Client: The target is the bacterial crossover junction endodeoxyribonuclease RuvC: MRVIGIDPGSEATGYGVIEHRNNRLTALAWGVVRPRGAATFSAGLRQIHEGLRQVLAAYPPDFAAVGDVFFAANPRSALKLGQARGAILLGLELANVPVVSYTPLAVKKALVGYGRAEKEQVRGMVLLLLGLRGQELPLDASDALAVALCHAHTYPTRARMHDDPSRAGR

The starting minibinder is: SNELVEHFKKFYEAVKNNETGKAQELMNSYDFDSVSESAYKIFIDGILAIYFILKEDEEEAEELAEETIEKIKKAQ

The predicted pose of the binder on its target:
């Protein structure tokens, strides 16, 4: 199973592609899409869309795991984040990639077993689970990989819960 | 009981054997909300520290694992 994790942001959007195969987790790609020289906010959204479209073409995923908005410091930042997230969701839909959203709490519990874990503990676990010891991993990419890992853990549980005989063929 | 210590030992073996899928399953299979914040911190910081030295010095990693186990016992 291949999962792209996405950490939405209007100024920087993190992404990470993982593969879960034979009870092993590996990172295929990760990075950050940063709009550069965008004259308008919508031109910045176009750059985010194009950056992610290139990643989807290079690493076609089975699922996209997208970070959910939990809190925003102010209404203007919340609006911009929602607009960036909306553009990302549209791009995934146009690429026919199934989307699942995860809260920050769900991500922390899935990775380190504790919803109040520190950000560095979560980042350390991302490095451990993906064998990236010693690599430089930007926070936005780490957060995106964490969302992908959350889905890789949650998907087998959800699949078992959805394998009801009355729902055959799903 | 020593359930957290046994869980730590299982996690350490999974990390040592590079069984990252098993390590994730073990991290998610334990109710860390049932332990003190200090015991949790000793557990997680211990595993991460061990991971970062394991490739360079397996003997030091094993010593750190034993020290971490003792700290967990004291924190319970």
């Amino acid at each position: 199973m291949r999962v792209i994790g996405i950490d939405p942001g209007s100024e920087a959007t993190g992404y990470g592609v993982i593969e879960h195969r034979n009870n092993r987790l590996t990172a295929l790609a990760w990075g950050v899409v940063r709009p550069r020289g965008a004259a308008t906010f919508s031109a910045g959204l176009r750059q985010i869309h194009e950056g992610l479209r290139q990643v989807l073409a290079a690493y076609p995923p089975d699922f996209a795991a997208v970070g959910d908005v939990f809190f925003a410091a102010n209404p203007r930042s919340a609006l911009k984040l929602g607009q960036a997230r909306g553009a990302i969701l549209l791009g995934l839909e146009l690429a026919n990639v199934p989307v699942v959203s995860y809260t920050p709490l769900a991500v922390k519990k899935a990775l380190v077993g504790y919803g109040r874990a520190e950000k560095e503990q979560v980042r350390g676990m991302v490095l451990l689970l993906l064998g990236l010891r010693g690599q430089e991993l930007p926070l936005d990419a780490s957060d995106a990989l964490a969302v992908a890992l959350c889905h890789a853990h949650t998907y087998p549980t959800r699949a078992r819960m959805h394998d009801d005989p009355s729902r055959a063929g799903r | 009981s020593n359930e957290l210590v046994e869980h730590f030992k299982k996690f350490y073996e999974a990390v040592k054997n590079n069984e990252t899928g098993k390590a994730q399953e073990l991290m998610n299979s334990y109710d860390f909300d049932s332990v003190s914040e200090s015991a949790y911190k000793i557990f997680i910081d211990g595993i991460l520290a061990i991971y970062f030295i394991l490739k360079e010095d397996e003997e030091e990693a094993e010593e750190l694992a034993e020290e971490t186990i003792e700290k967990i016992k004291k924190a319970q």

Consultant: None of these binders has been made or tested, so every structure and binding effect is a prediction.

Client: What does Asn28→Ala/Glu56→Asp do?

Consultant: Predicted affinity rises, making this the running best. In the binder's second helix, Ala28 gives up asparagine's hydrogen bonds to target Ala110 and His153 but still rests against both. Asp56, in the third helix, forms a salt bridge with target Arg133, where glutamate had no steady contact. Either mutation could be responsible.

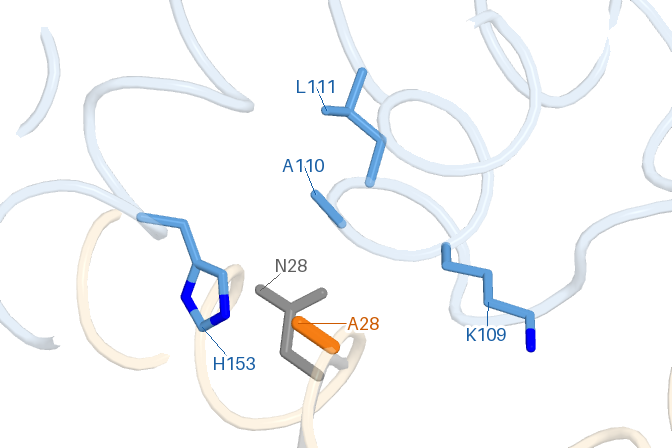
Asn28→Ala beside target Ala110 and His153, with the old side chain gray, the new one orange and target residues blue. These views use one predicted model apiece and draw its polar contacts as dashes; the text goes by what most predictions agree on, which may be fewer bonds.

Client: And Met27→Val/Ile47→Val?

Consultant: That ranks worse. Binder Met27 spans target Val112 and Met125, while the shorter valine reaches only Val112, which may be the cost. Position 47 just grazes target Leu128 either way.

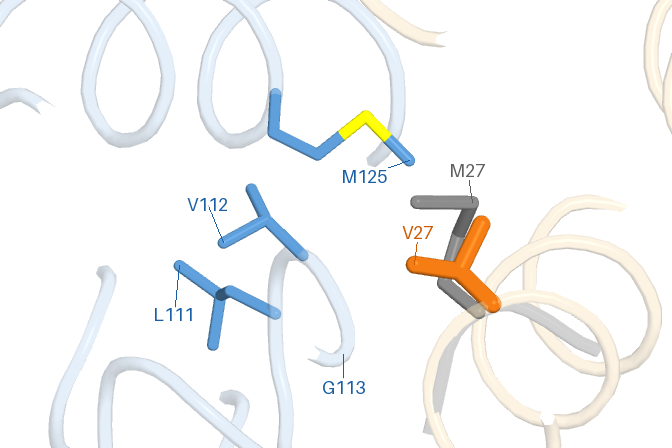
Met27→Val with target Val112 and Met125.

Client: How does Asn18→Tyr/Tyr30→Gln fare?

Consultant: The predicted effect is negative. Both are binder loop positions. Tyr18 keeps the backbone hydrogen bond to target Arg24 but loses asparagine's packing there, and position 30 stays marginal. Binder Tyr40 also trades its hydrogen bond to target Val112 for one to Gln121, so the cause is unclear.

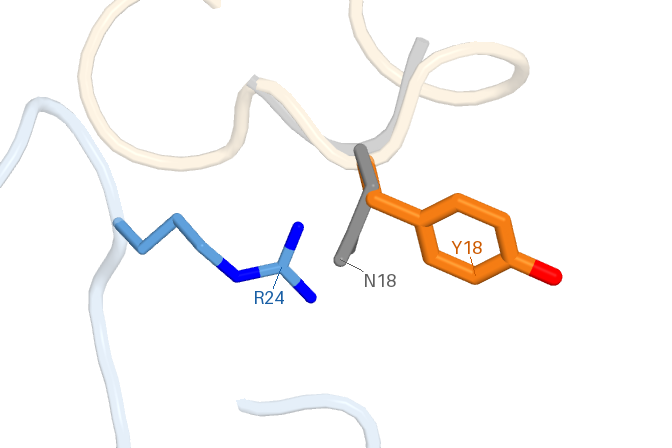
Asn18→Tyr with target Arg24.

Client: What about Tyr40→Glu?

Consultant: Predicted affinity falls sharply. From the third helix, Tyr40 lies against target Tyr114 and hydrogen-bonds to the Val112 backbone. Glutamate keeps the Tyr114 contact, but it is shorter and cannot donate that bond, which probably matters.

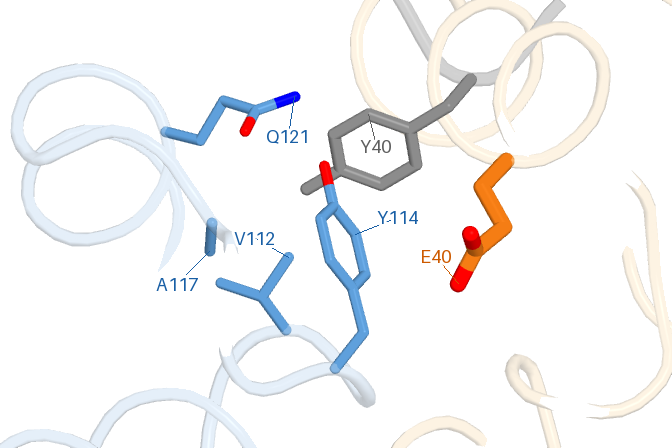
Tyr40→Glu with target Val112 and Tyr114.

Client: And Phe11→Met, in the first helix?

Consultant: It is computed to be favorable and joins the running best. Methionine keeps the contact with target Met125 and drops the one with Leu128, while binder Asp45 regains a hydrogen bond to target Gln121. A flexible side chain may settle more easily here, though the contacts don't establish that.

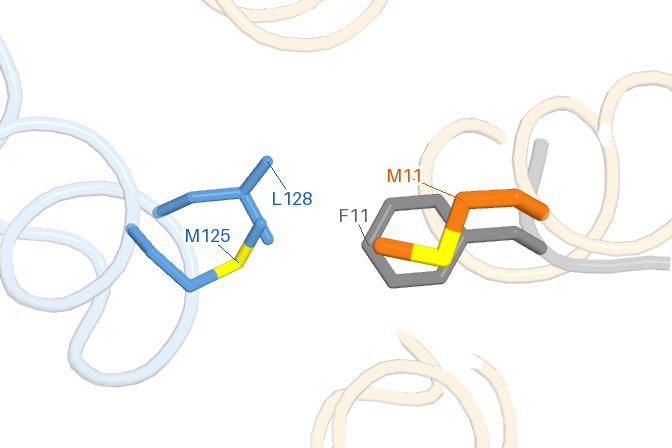
Phe11→Met with target Met125 and Leu128.

Client: What happens with Tyr30→Phe/Glu37→Arg?

Consultant: The design ranks far worse. Binder Glu37, in the third helix, forms a salt bridge with target Arg116. Reversing the charge removes it and puts two positive groups near each other, a plausible penalty. Phe30 also loses a faint contact with target Gly113.

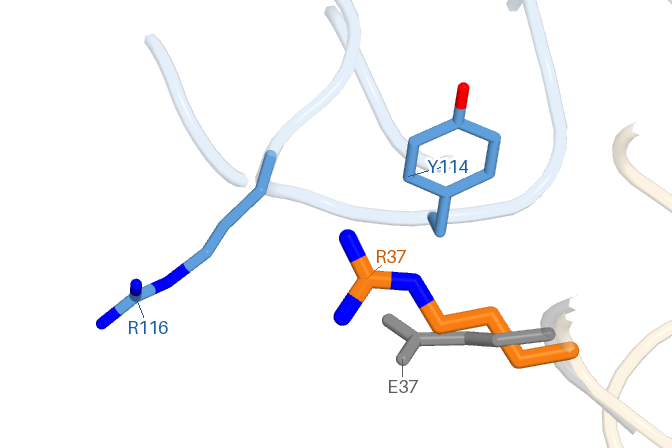
Glu37→Arg near target Tyr114 and Arg116, with the old binder laid onto the new pose.

Client: Does Thr68→Val matter?

Consultant: Predicted affinity is essentially unchanged, and the running best stays. Neither side chain makes steady target contact from this spot in the fourth helix.

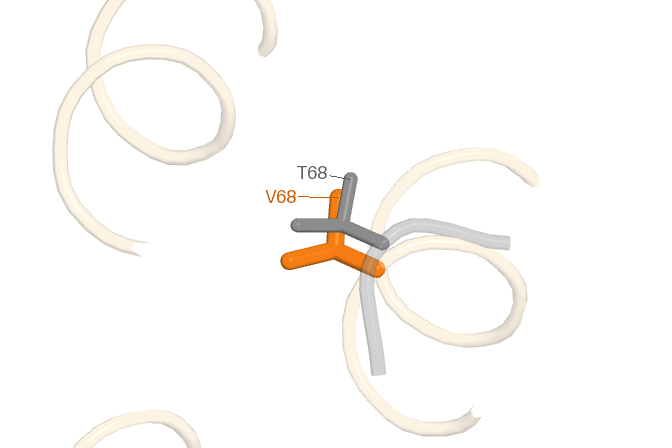
Thr68→Val, with no target residue close enough to draw.

Client: How about Glu37→Trp/Tyr51→Phe?

Consultant: Predicted affinity decreases. Trp37 leans on target Tyr114 and Glu118 but forfeits the Arg116 salt bridge. In the same helix, Phe51 preserves the ring's contacts with target Leu127, Leu128 and Arg133, yet lacks the hydroxyl that bonded to the target backbone. Both polar losses could contribute.

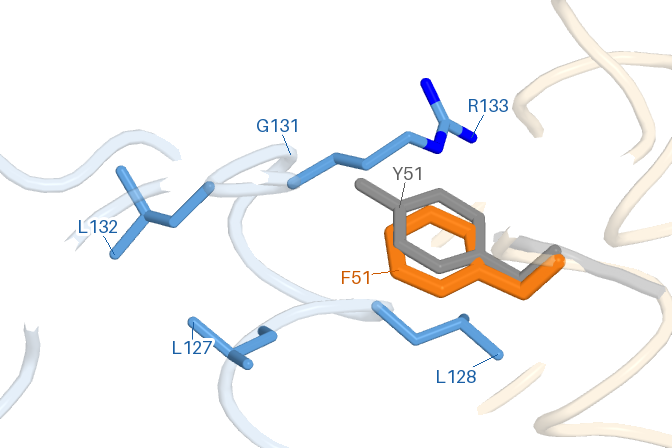
Tyr51→Phe with target Leu127, Leu128 and Arg133.

Client: And Ile47→Phe?

Consultant: The predicted effect is strongly negative. The ring reaches target Met125 and Leu128, but binder Met11 loses Met125, and binder Tyr51 loses its hydrogen bond to the target Arg133 backbone. The added bulk seems to crowd its neighbors.

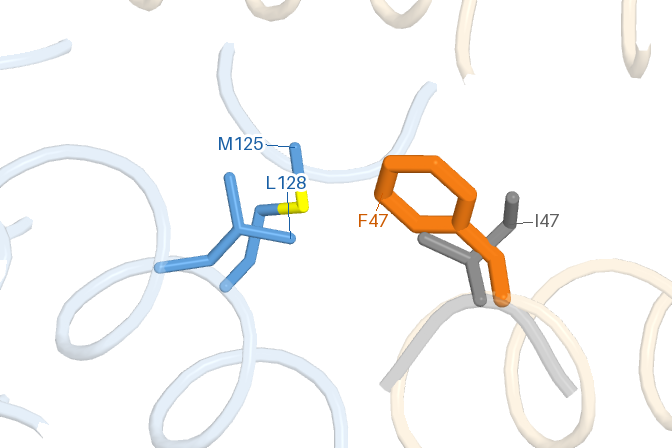
Ile47→Phe with target Met125 and Leu128.

Client: What does Ala28→Val/Tyr51→Lys give?

Consultant: It is computed to be highly unfavorable. Val28 touches the same target residues as alanine. Lys51 loses tyrosine's side-chain hydrogen bonds and its packing with target Leu127 and Arg133, and brings positive charge near that arginine. Lysine is the likelier culprit, though it isn't isolated.

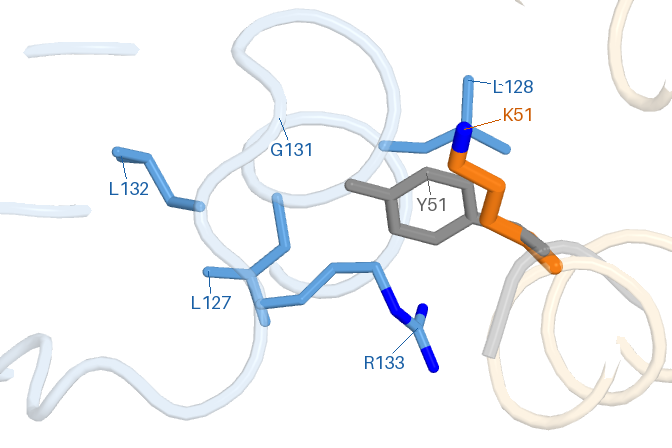
Tyr51→Lys with target Leu127, Leu128 and Arg133.

Client: What about Gly21→Leu/Glu25→Ser, both in the second helix?

Consultant: Predicted affinity increases, and the running best takes both. Glycine only brushes the target's strand and loop here, whereas leucine nestles against His20, Asn23 and Leu25. Binder position 25 remains at the fringe of target His153. The new packing may explain the gain, although the mutations come together.

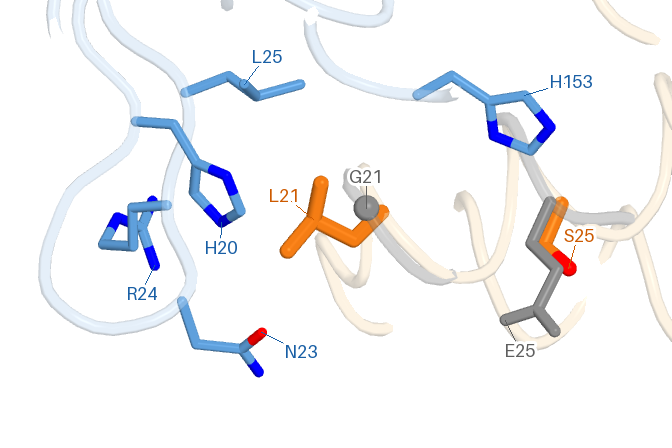
Gly21→Leu/Glu25→Ser with target His20, Asn23, Leu25 and His153.

Client: And Ala28→Leu/Phe32→His?

Consultant: This ranks worse, and the pose shifts. Leu28 leaves target Ala110 and His153 for Leu25. In the binder's loop, His32 hydrogen-bonds to the target Lys109 backbone but loses phenylalanine's contact with Tyr114. Binder Val15 and Thr20 also lose their leucine partners on the target. Leucine may be too large for alanine's place.

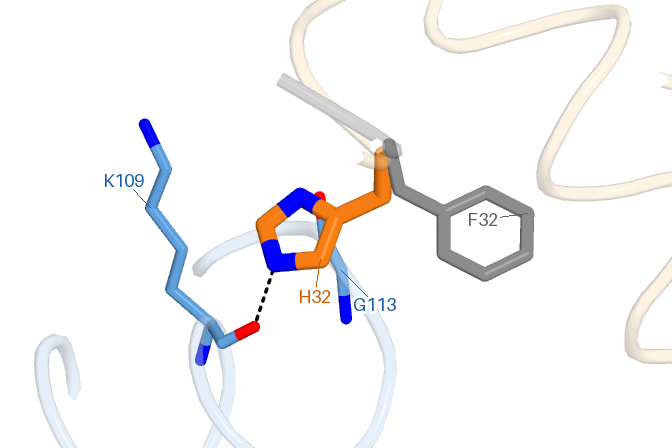
Phe32→His near target Lys109 and Gly113, with the old binder laid onto the new pose.

Client: How does Lys41→Gln/Leu54→Tyr compare?

Consultant: It ranks about level and is not kept. In the third helix, Gln41 adds a hydrogen bond to target Gln121, while Tyr54 loses leucine's glancing contact with target Arg133. An extra hydrogen bond need not improve predicted binding.

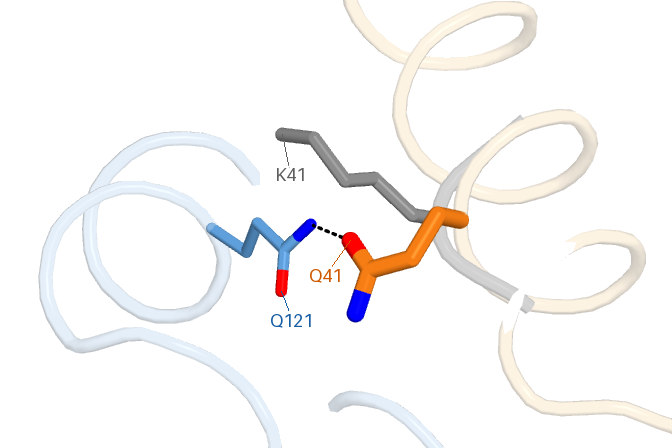
Lys41→Gln with target Gln121.

Client: What about Tyr40→Ile?

Consultant: Predicted affinity falls steeply. Like glutamate, isoleucine touches target Tyr114 but cannot bond to the Val112 backbone. Binder Gln24 and Ala28 also lose hold of target Ala110. With both charged and nonpolar replacements faring badly, tyrosine's ring and hydroxyl look important.

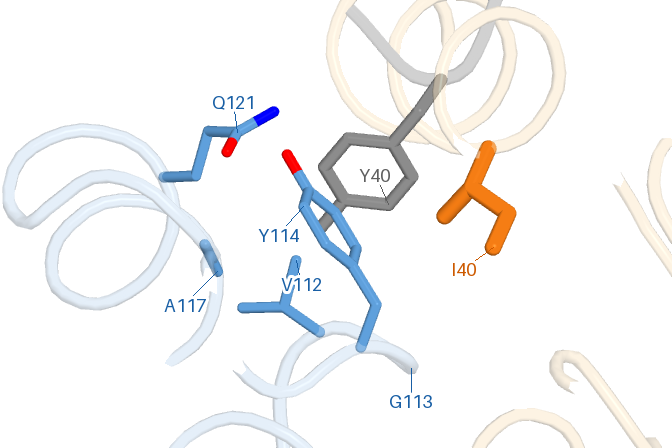
Tyr40→Ile with target Val112 and Tyr114.

Client: And Val15→Glu/Leu21→Met?

Consultant: That ranks much worse. Met21 keeps leucine's partners and adds target Arg24. Glu15, in the first helix, still meets target Leu128, placing a charge against a nonpolar side chain, which is probably costly. Binder Gln24 and Asp45 lose hydrogen bonds too.

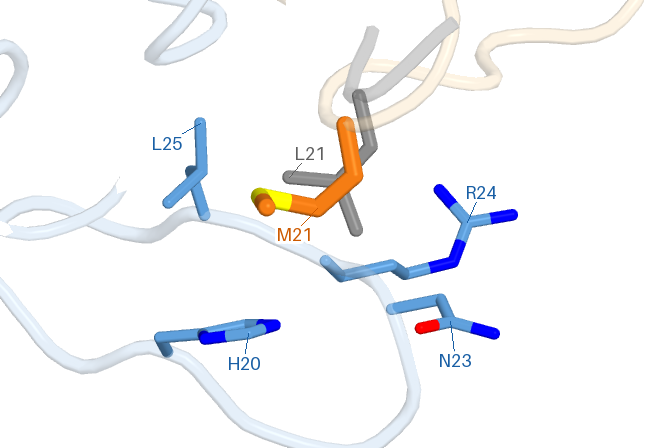
Leu21→Met with target His20, Asn23, Arg24 and Leu25.

Client: Which design is best overall?

Consultant: The one carrying Phe11→Met/Gly21→Leu/Glu25→Ser/Asn28→Ala/Glu56→Asp. It ranks far better than the start, and its interface is predicted with confidence: SNELVEHFKKMYEAVKNNETLKAQSLMASYDFDSVSESAYKIFIDGILAIYFILKDDEEEAEELAEETIEKIKKAQ

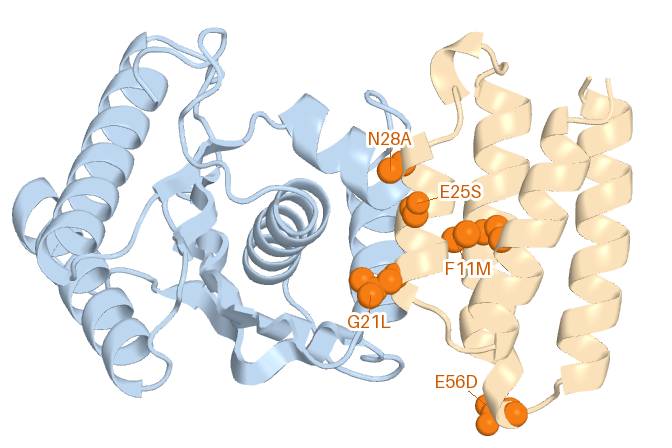
The final complex, target pale blue and binder pale orange, with side chains that differ from the start as orange spheres.

Client: So what does this target want from a binder?

Consultant: The predictions favor nonpolar side chains at binder Met11, Val15, Met27 and Leu48, covering target Val112, Met125 and Leu128, with Leu21 against target His20, Asn23 and Leu25. They favor tyrosines at 40 and 51, whose rings pack while their hydroxyls bond to the target backbone. Binder Gln24 adds further backbone bonds, Phe32 covers target Gly113 and Tyr114, and a small residue appears to suit position 28. Acidic side chains at 33, 37 and 56 can pair with target Lys109, Arg116 and Arg133.

The clearest things to avoid are replacing Tyr40 and putting a bulky ring at 47. Paired mutations also argue, less firmly, against positive charge at 37 or 51, an acid at 15, shortening Met27 and enlarging Ala28.